# Side-chain chemistry at the interface of a minibinder and an EF-hand protein

A protein surface that mixes hydrophobic and charged side chains poses a double problem: a partner has to cover the nonpolar area without stranding polar groups away from water. The largely helical site considered here, on an EF hand domain-containing protein from *Hexamita inflata*, is such a surface, and its partner is a three-helix minibinder of 63 residues. Every structure and effect described is a prediction, and none rests on a binding measurement.

Target sequence: MGATLCQQTPNRETDTTVSKYRSLFQKYKTTDSETITNQQISQILSQIKCQTNQKYYQQTFDMLDGDQDGELSFEEFCHFLYTCEKSLLKNTHDIMFYLCDANYQDKISKEQLLQVFDQLNQKLPNKIAFKLEELFSEEDMRITLIEFHLIIAEIEAEIYESLSCEELQ

Starting binder sequence: SKERRRAALFLFFLLHNIVESALASGSEEDRERARQIARFMVRFFSDLGFDDLRDRVEEEFFQ

In silico complex, binder last:
Amino acid sequence: MGATLCQQTPNRETDTTVSKYRSLFQKYKTTDSETITNQQISQILSQIKCQTNQKYYQQTFDMLDGDQDGELSFEEFCHFLYTCEKSLLKNTHDIMFYLCDANYQDKISKEQLLQVFDQLNQKLPNKIAFKLEELFSEEDMRITLIEFHLIIAEIEAEIYESLSCEELQ
Amino acid sequence: SKERRRAALFLFFLLHNIVESALASGSEEDRERARQIARFMVRFFSDLGFDDLRDRVEEEFFQ
Repeated sequence: MGATLCQQTPNRETDTTVSKYRSLFQKYKTTDSETITNQQISQILSQIKCQTNQKYYQQTFDMLDGDQDGELSFEEFCHFLYTCEKSLLKNTHDIMFYLCDANYQDKISKEQLLQVFDQLNQKLPNKIAFKLEELFSEEDMRITLIEFHLIIAEIEAEIYESLSCEELQ
Repeated sequence: SKERRRAALFLFFLLHNIVESALASGSEEDRERARQIARFMVRFFSDLGFDDLRDRVEEEFFQ
């Protein structure tokens, strides 16, 4: 068995986190199901006495429940709990950051963030799309929560300024 | 697709935060800008086929 439990290795922290979530998933999921329901997740949060704002809980669940069937797969459940633990479901920007952090590394790559915007890029005003490309000019860029806050604030300011009369055509 | 919907929700919450911040400012200029952004959101999510997100914008900001 590996002797190191150090959290300095990214894969080490990811393995520990997933193992903890697997135990919770198996305990609370419906018997014979490979998914967990919204109600079962609420039971988990109540048991661990996690205070949640219902608005932010629902935002997080909605973003992970892509087929809108009210159930999450194990991978989606892990991502949900990770986001809850890291963001404490207290503000939208933290939640958005950890939802991008699919590898549980406390950092996101340019690809993880741009993939969100690339799906919609055909519909974004060109000015905003250009600004996003400028902010992520380096291919290997990985950003922390603090850097994400700065980048998102800059994107928000650009959206606020450029969604004026030009966008009403 | 799941990825497309997740991206739409991400942008919805981004734009929603901008609108809420502008409305909270108290400035008439900022309130008008917030309405412009909300109108853009209605058109944008309707064009993308996310009628539920469009309806949420209309209910929250135009009712």

In the starting model, the binder's first helix sets Ala7, Phe10, Leu11, Phe13, Leu14 and Ile18 against the target, while its second helix reaches target Tyr160 and Leu163. Each variant is built on, and compared with, the current lead, which is initially the starting design.

## E3R and E20Y

Together, E3R and E20Y in the first helix are predicted to destabilize the complex. Binder Glu3 rests against target Gln119, which arginine only grazes. Binder Glu20 forms a salt bridge with target Lys55, whereas tyrosine finds no lasting partner. Losing the charge pair is a plausible cost, although the two effects cannot be separated.

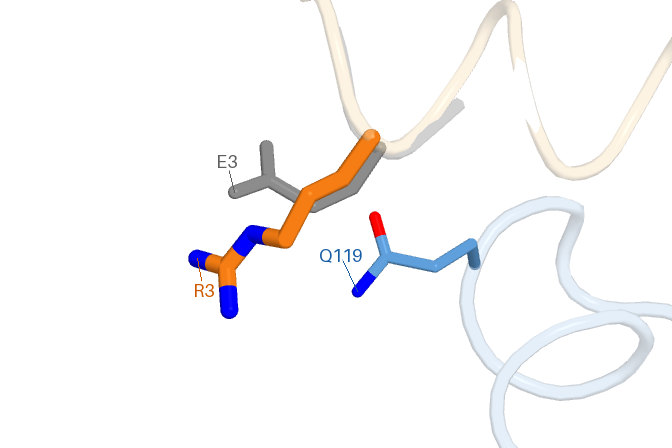
The E3R mutation beside target Gln119, with the old side chain in gray, the new one in orange and the target in blue. Only one of the repeated predictions is pictured each time, with dashes for its possible hydrogen bonds; only those that persist from model to model count as bonds in the text.

## F10L and D30N

The variant carrying F10L and D30N is predicted to bind worse. Binder Phe10 sits among target Met63, Met96, Cys100, Val116 and Phe148; the smaller leucine retains Met96 and Val116 and adds Leu99, but loses the rest. In the second helix, binder Asn30 preserves the hydrogen bond to target Tyr160, so poorer filling of the hydrophobic pocket is the likelier cause.

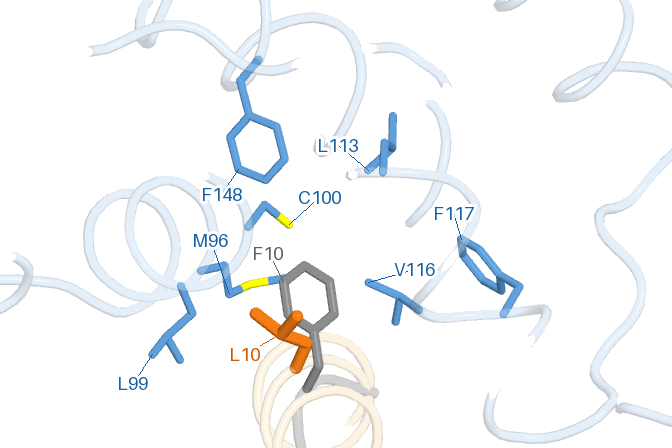
F10L among target residues including Met96, Cys100, Val116 and Phe148.

## A8L and I18T

A large destabilization is predicted for A8L with I18T. In the current lead, binder Ala8 lies at the edge of target Leu120, and Ile18 nestles against target Glu156, Ile159 and Tyr160. The variant cannot be placed reliably on the target, so its contacts are unknown. Crowding at position 8 and added polarity at position 18 are both possible explanations.

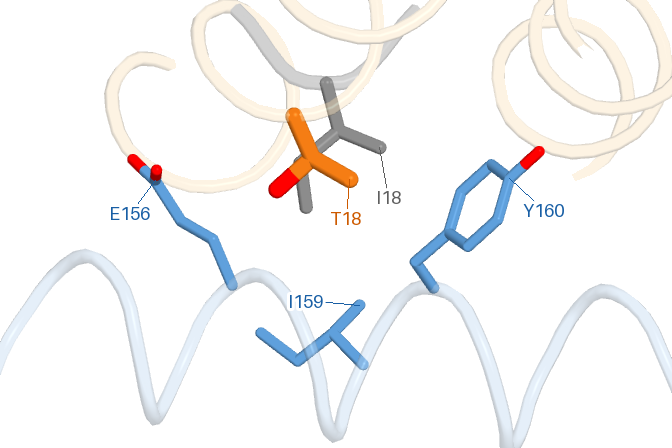
I18T with target Glu156, Ile159 and Tyr160.

## R6F and S25R

R6F and S25R, near opposite ends of the first helix, are predicted to stabilize the complex. Binder Arg6 donates a hydrogen bond to the backbone of target Met63; phenylalanine instead lies against target Met63, Leu64 and His79. Binder Arg25 brushes target Tyr160, where serine has no stable contact, and binder Ala22 now meets the same ring.

Added packing at either end may outweigh the losses, which include the salt bridge from binder Lys2 to target Glu76. This variant becomes the current lead.

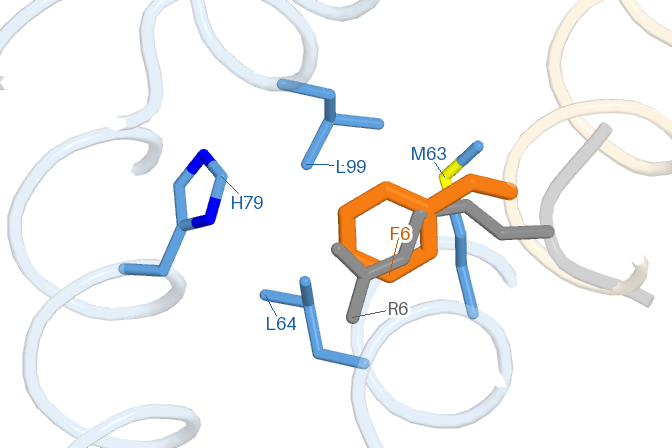
R6F with target Met63, Leu64, His79 and Leu99.

## R4S and L53A

With R4S and L53A, the design is predicted to bind worse. Serine gives up the faint contact of binder Arg4 with target Gln119. In the third helix, shortening binder Leu53 trades a marginal contact with target Gln59 for one with Met63. These peripheral changes do not readily explain the result.

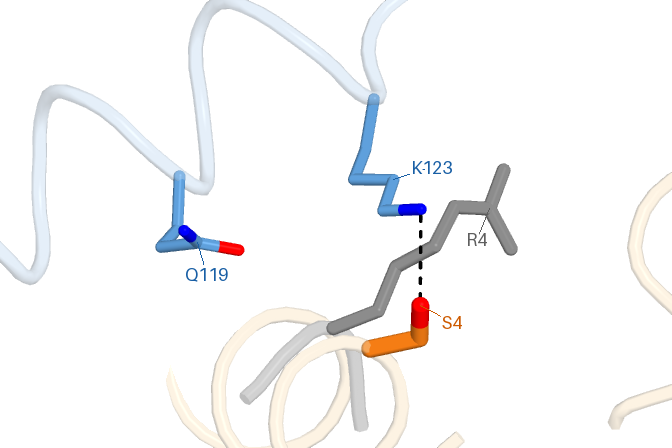
R4S near target Gln119 and Lys123.

## R25Y and R56H

Combining R25Y with R56H is predicted to destabilize the complex. Binder His56 keeps the third helix in contact with target Gln59, as arginine does. Binder Tyr25, however, has no consistent partner, and Ala22 parts from target Tyr160. Reduced coverage of that ring may be responsible.

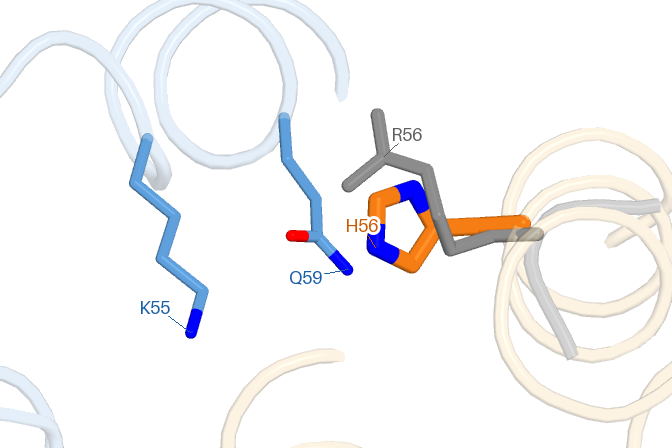
R56H beside target Lys55 and Gln59.

## E3G and F6N

E3G and F6N leave predicted binding essentially unchanged, and the current lead stands. Glycine loosens the contact of binder position 3 with target Gln119, and asparagine only skims target Met63, Leu64 and His79, where binder Phe6 sits closely. The contacts do not explain this tolerance, which cautions against crediting the earlier gain to phenylalanine alone.

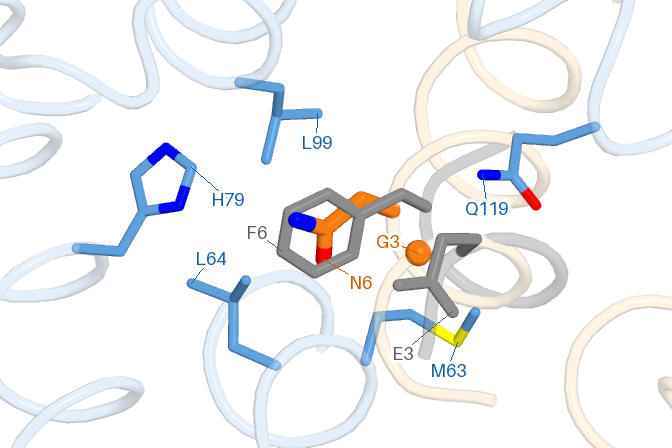
F6N and E3G with target Met63, Leu64, His79, Leu99 and Gln119.

## L9P and F12V

The L9P and F12V variant is predicted to bind far worse. Binder Leu9 and Phe12 both lean on target Gln59, and Leu9 also on Met63; their replacements reach only Met63. The hydrogen bond from binder Asn17 to target His93 also disappears. Proline lacks the amide hydrogen that a helix needs, and valine is a poor helix former, so the main binding helix is probably disturbed.

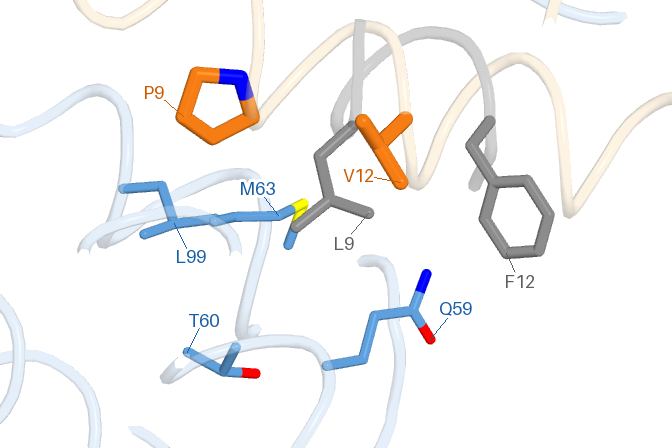
L9P and F12V with target Gln59, Thr60, Met63 and Leu99.

## R4E and L11V

R4E with L11V is predicted to destabilize the complex severely. Binder position 4 remains at the fringe of target Gln119, while Val11 keeps the leucine's contact with target Leu120 and adds Leu124. These local contacts explain little. Elsewhere, binder Phe10 loses target Phe148 and binder Phe13 loses target Tyr56, suggesting that the charge reversal or the β-branched valine alters how the helix sits.

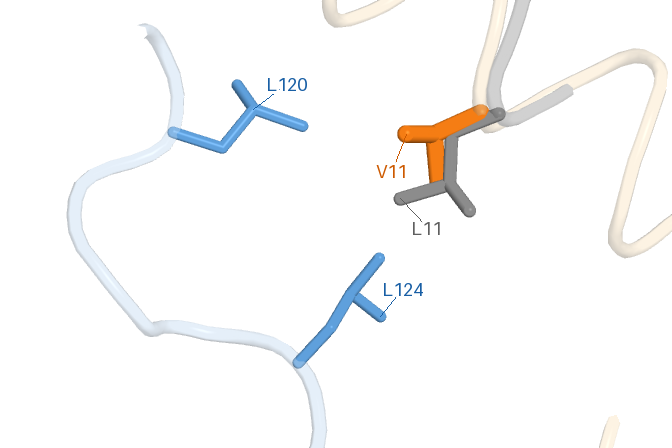
L11V beside target Leu120 and Leu124.

## R25N and R43D

Far worse binding is predicted for R25N with R43D. Binder Arg25 and, in the second helix, Arg43 make only glancing contacts with target Tyr160 and Glu167, respectively, and neither replacement maintains them. The size of the effect may reflect longer-range electrostatics, since the binder becomes more negative near the target's acidic C-terminal region.

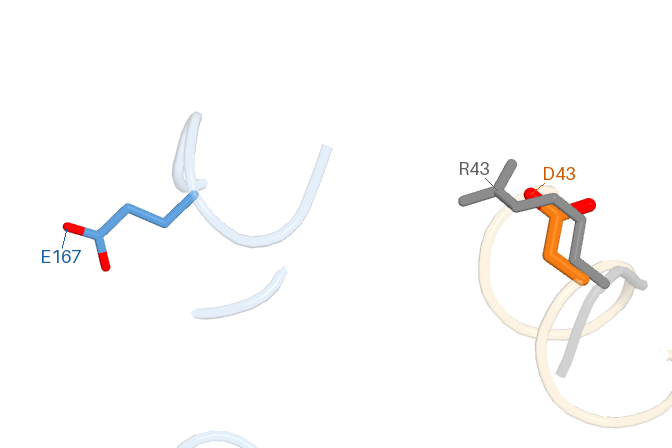
R43D near target Glu167.

## F6L and L14I

The pair F6L and L14I is predicted to destabilize the complex. Binder Leu6 keeps target Met63 but exchanges Leu64 and His79 for Leu99 and Val116. Binder Ile14 retains target Phe117 and Glu156 but loses Ile159, and nearby binder Phe10 withdraws from target Leu113 and Phe117. Both mutations preserve hydrophobicity, which points to shape as the likely difficulty.

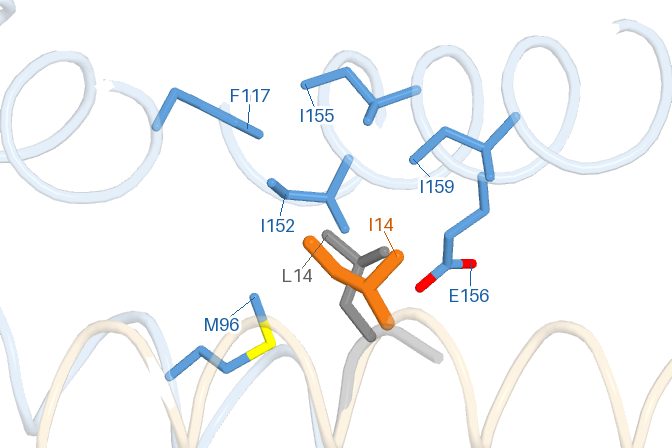
L14I among target residues including Phe117, Ile152, Glu156 and Ile159.

## R4Q and A7G

The design bearing R4Q and A7G is predicted to bind much worse. Binder Gln4, like arginine, stays at the margin of the interface. The methyl group of binder Ala7 fits against target Val116, Gln119 and Leu120, whereas glycine scarcely reaches Val116 and Leu120. Glycine probably leaves a gap and makes the helix more flexible, though losing the arginine may contribute.

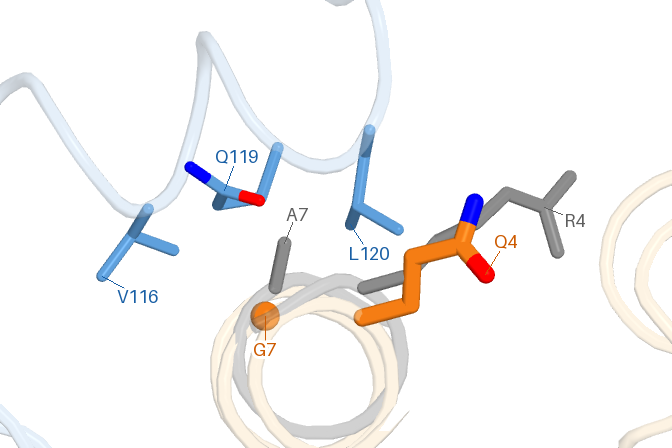
A7G and R4Q with target Val116, Gln119 and Leu120.

## N17S and I18V

Better binding is predicted for N17S with I18V. Binder Asn17 forms hydrogen bonds with target Thr92, His93 and Glu156, of which serine keeps only the last. Binder Val18 meets target Glu156, Ile159 and Tyr160, just as isoleucine does. Farther away, binder Lys2 regains its salt bridge with target Glu76, and binder Phe6 leaves target Leu64 for Leu99 and Cys100.

The smaller side chains may let the helix settle more favorably, even though binder Phe13 loses target Tyr56 and Met96. Both mutations join R6F and S25R in the current lead.

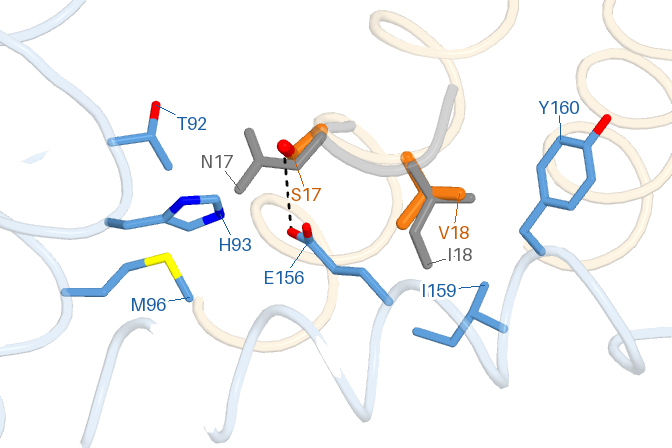
I18V and N17S with target residues including His93, Glu156, Ile159 and Tyr160.

## F6L and V18I

F6L together with the reversion V18I is predicted to destabilize the complex. Binder Ile18 has the same partners as valine, but Leu6 rests only on target Leu64, abandoning the phenylalanine's site among Met63, Leu99, Cys100 and Val116. The binder shifts, breaking the links from its Lys2 and Arg5 to target Glu76 and Gln68. Either mutation could drive that movement.

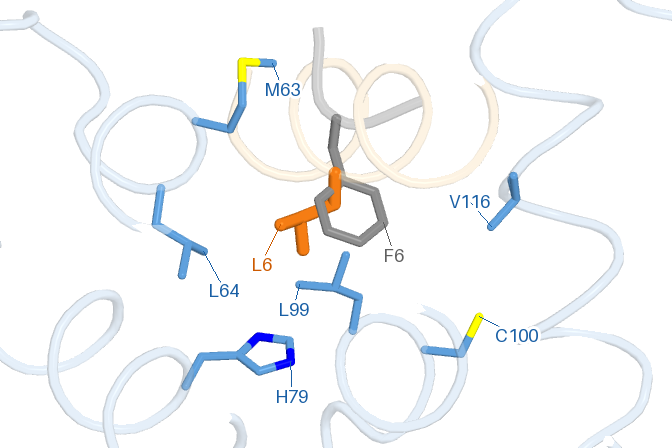
F6L among target residues including Met63, Leu64, Leu99 and Cys100.

## S17R and E20M

With S17R and E20M, the variant is predicted to bind worse. Binder Arg17 replaces the serine's hydrogen bond to target Glu156 with a salt bridge and also hydrogen-bonds to target His93. Binder Met20 loses the glutamate's weak contact with target Lys55. The new bonds look favorable, but may not repay the cost of confining and desolvating arginine, or of removing the acid at position 20.

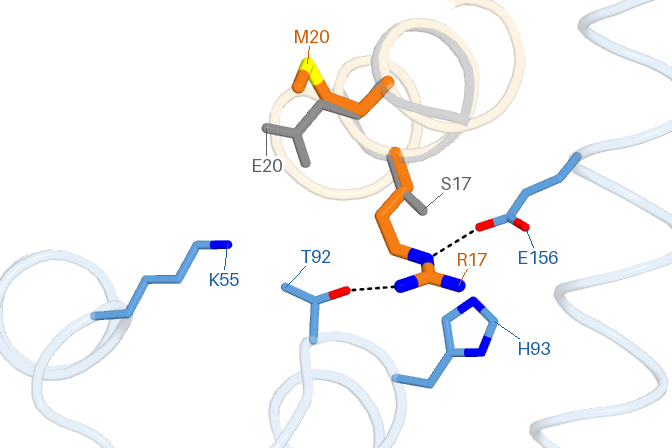
S17R and E20M with target Lys55, Thr92, His93 and Glu156.

## S17D and R25S

S17D and R25S are predicted to destabilize the complex greatly. Binder Asp17 forms a hydrogen bond with target His93, but puts a negative charge beside target Glu156, the serine's former partner. Binder Ser25 also loses the arginine's light contact with target Tyr160. Repulsion between the carboxylates is a likely contributor.

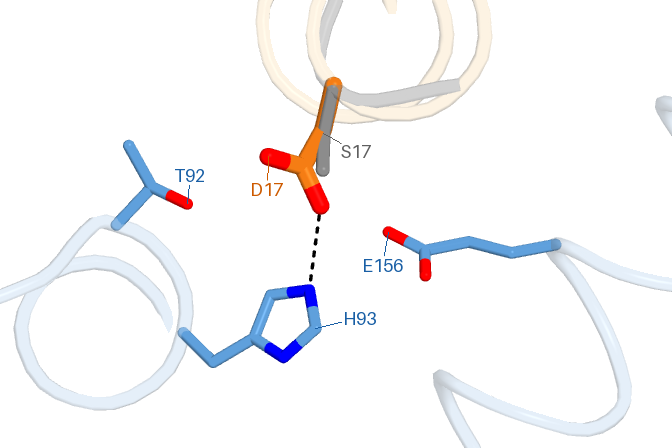
S17D with target Thr92, His93 and Glu156.

## The resulting design and the preferences of the site

The best design overall carries R6F, N17S, I18V and S25R. It is predicted to bind far better than the starting design, and its interface is modelled with confidence.

Final binder sequence: SKERRFAALFLFFLLHSVVESALARGSEEDRERARQIARFMVRFFSDLGFDDLRDRVEEEFFQ

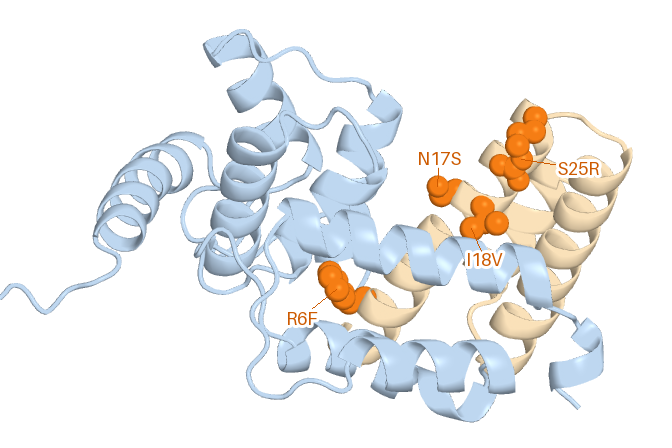
The whole final complex, with the target in pale blue, the binder in pale orange and the side chains that differ from the start as orange spheres.

Because the mutations come in pairs, preferences at single positions remain inferences. The predictions favor an intact first helix with a closely fitted hydrophobic face. On the binder, this means a large aromatic at position 10 for the pocket around target Met96 and Phe148, alanine at 7 against target Val116 and Leu120, and leucines at 11 and 14. At position 6, variants with phenylalanine fare better than those with leucine, although asparagine is tolerated alongside E3G. In the second helix, binder Ile37, Phe40, Phe44 and Leu48 extend the modelled hydrophobic surface, but no variant tests them.

Near target Glu156 and Tyr160, the predictions favor a small, neutral hydrogen-bond donor at binder position 17 paired with valine at 18. They also favor keeping binder Arg4, Glu20, Arg25 and Arg43, despite their peripheral contacts. They disfavor proline within the first helix, glycine at position 7, β-branching at 11 or 14, threonine at 18 and a charge at 17, and they weigh especially against new carboxylates facing target Glu156 or Glu167.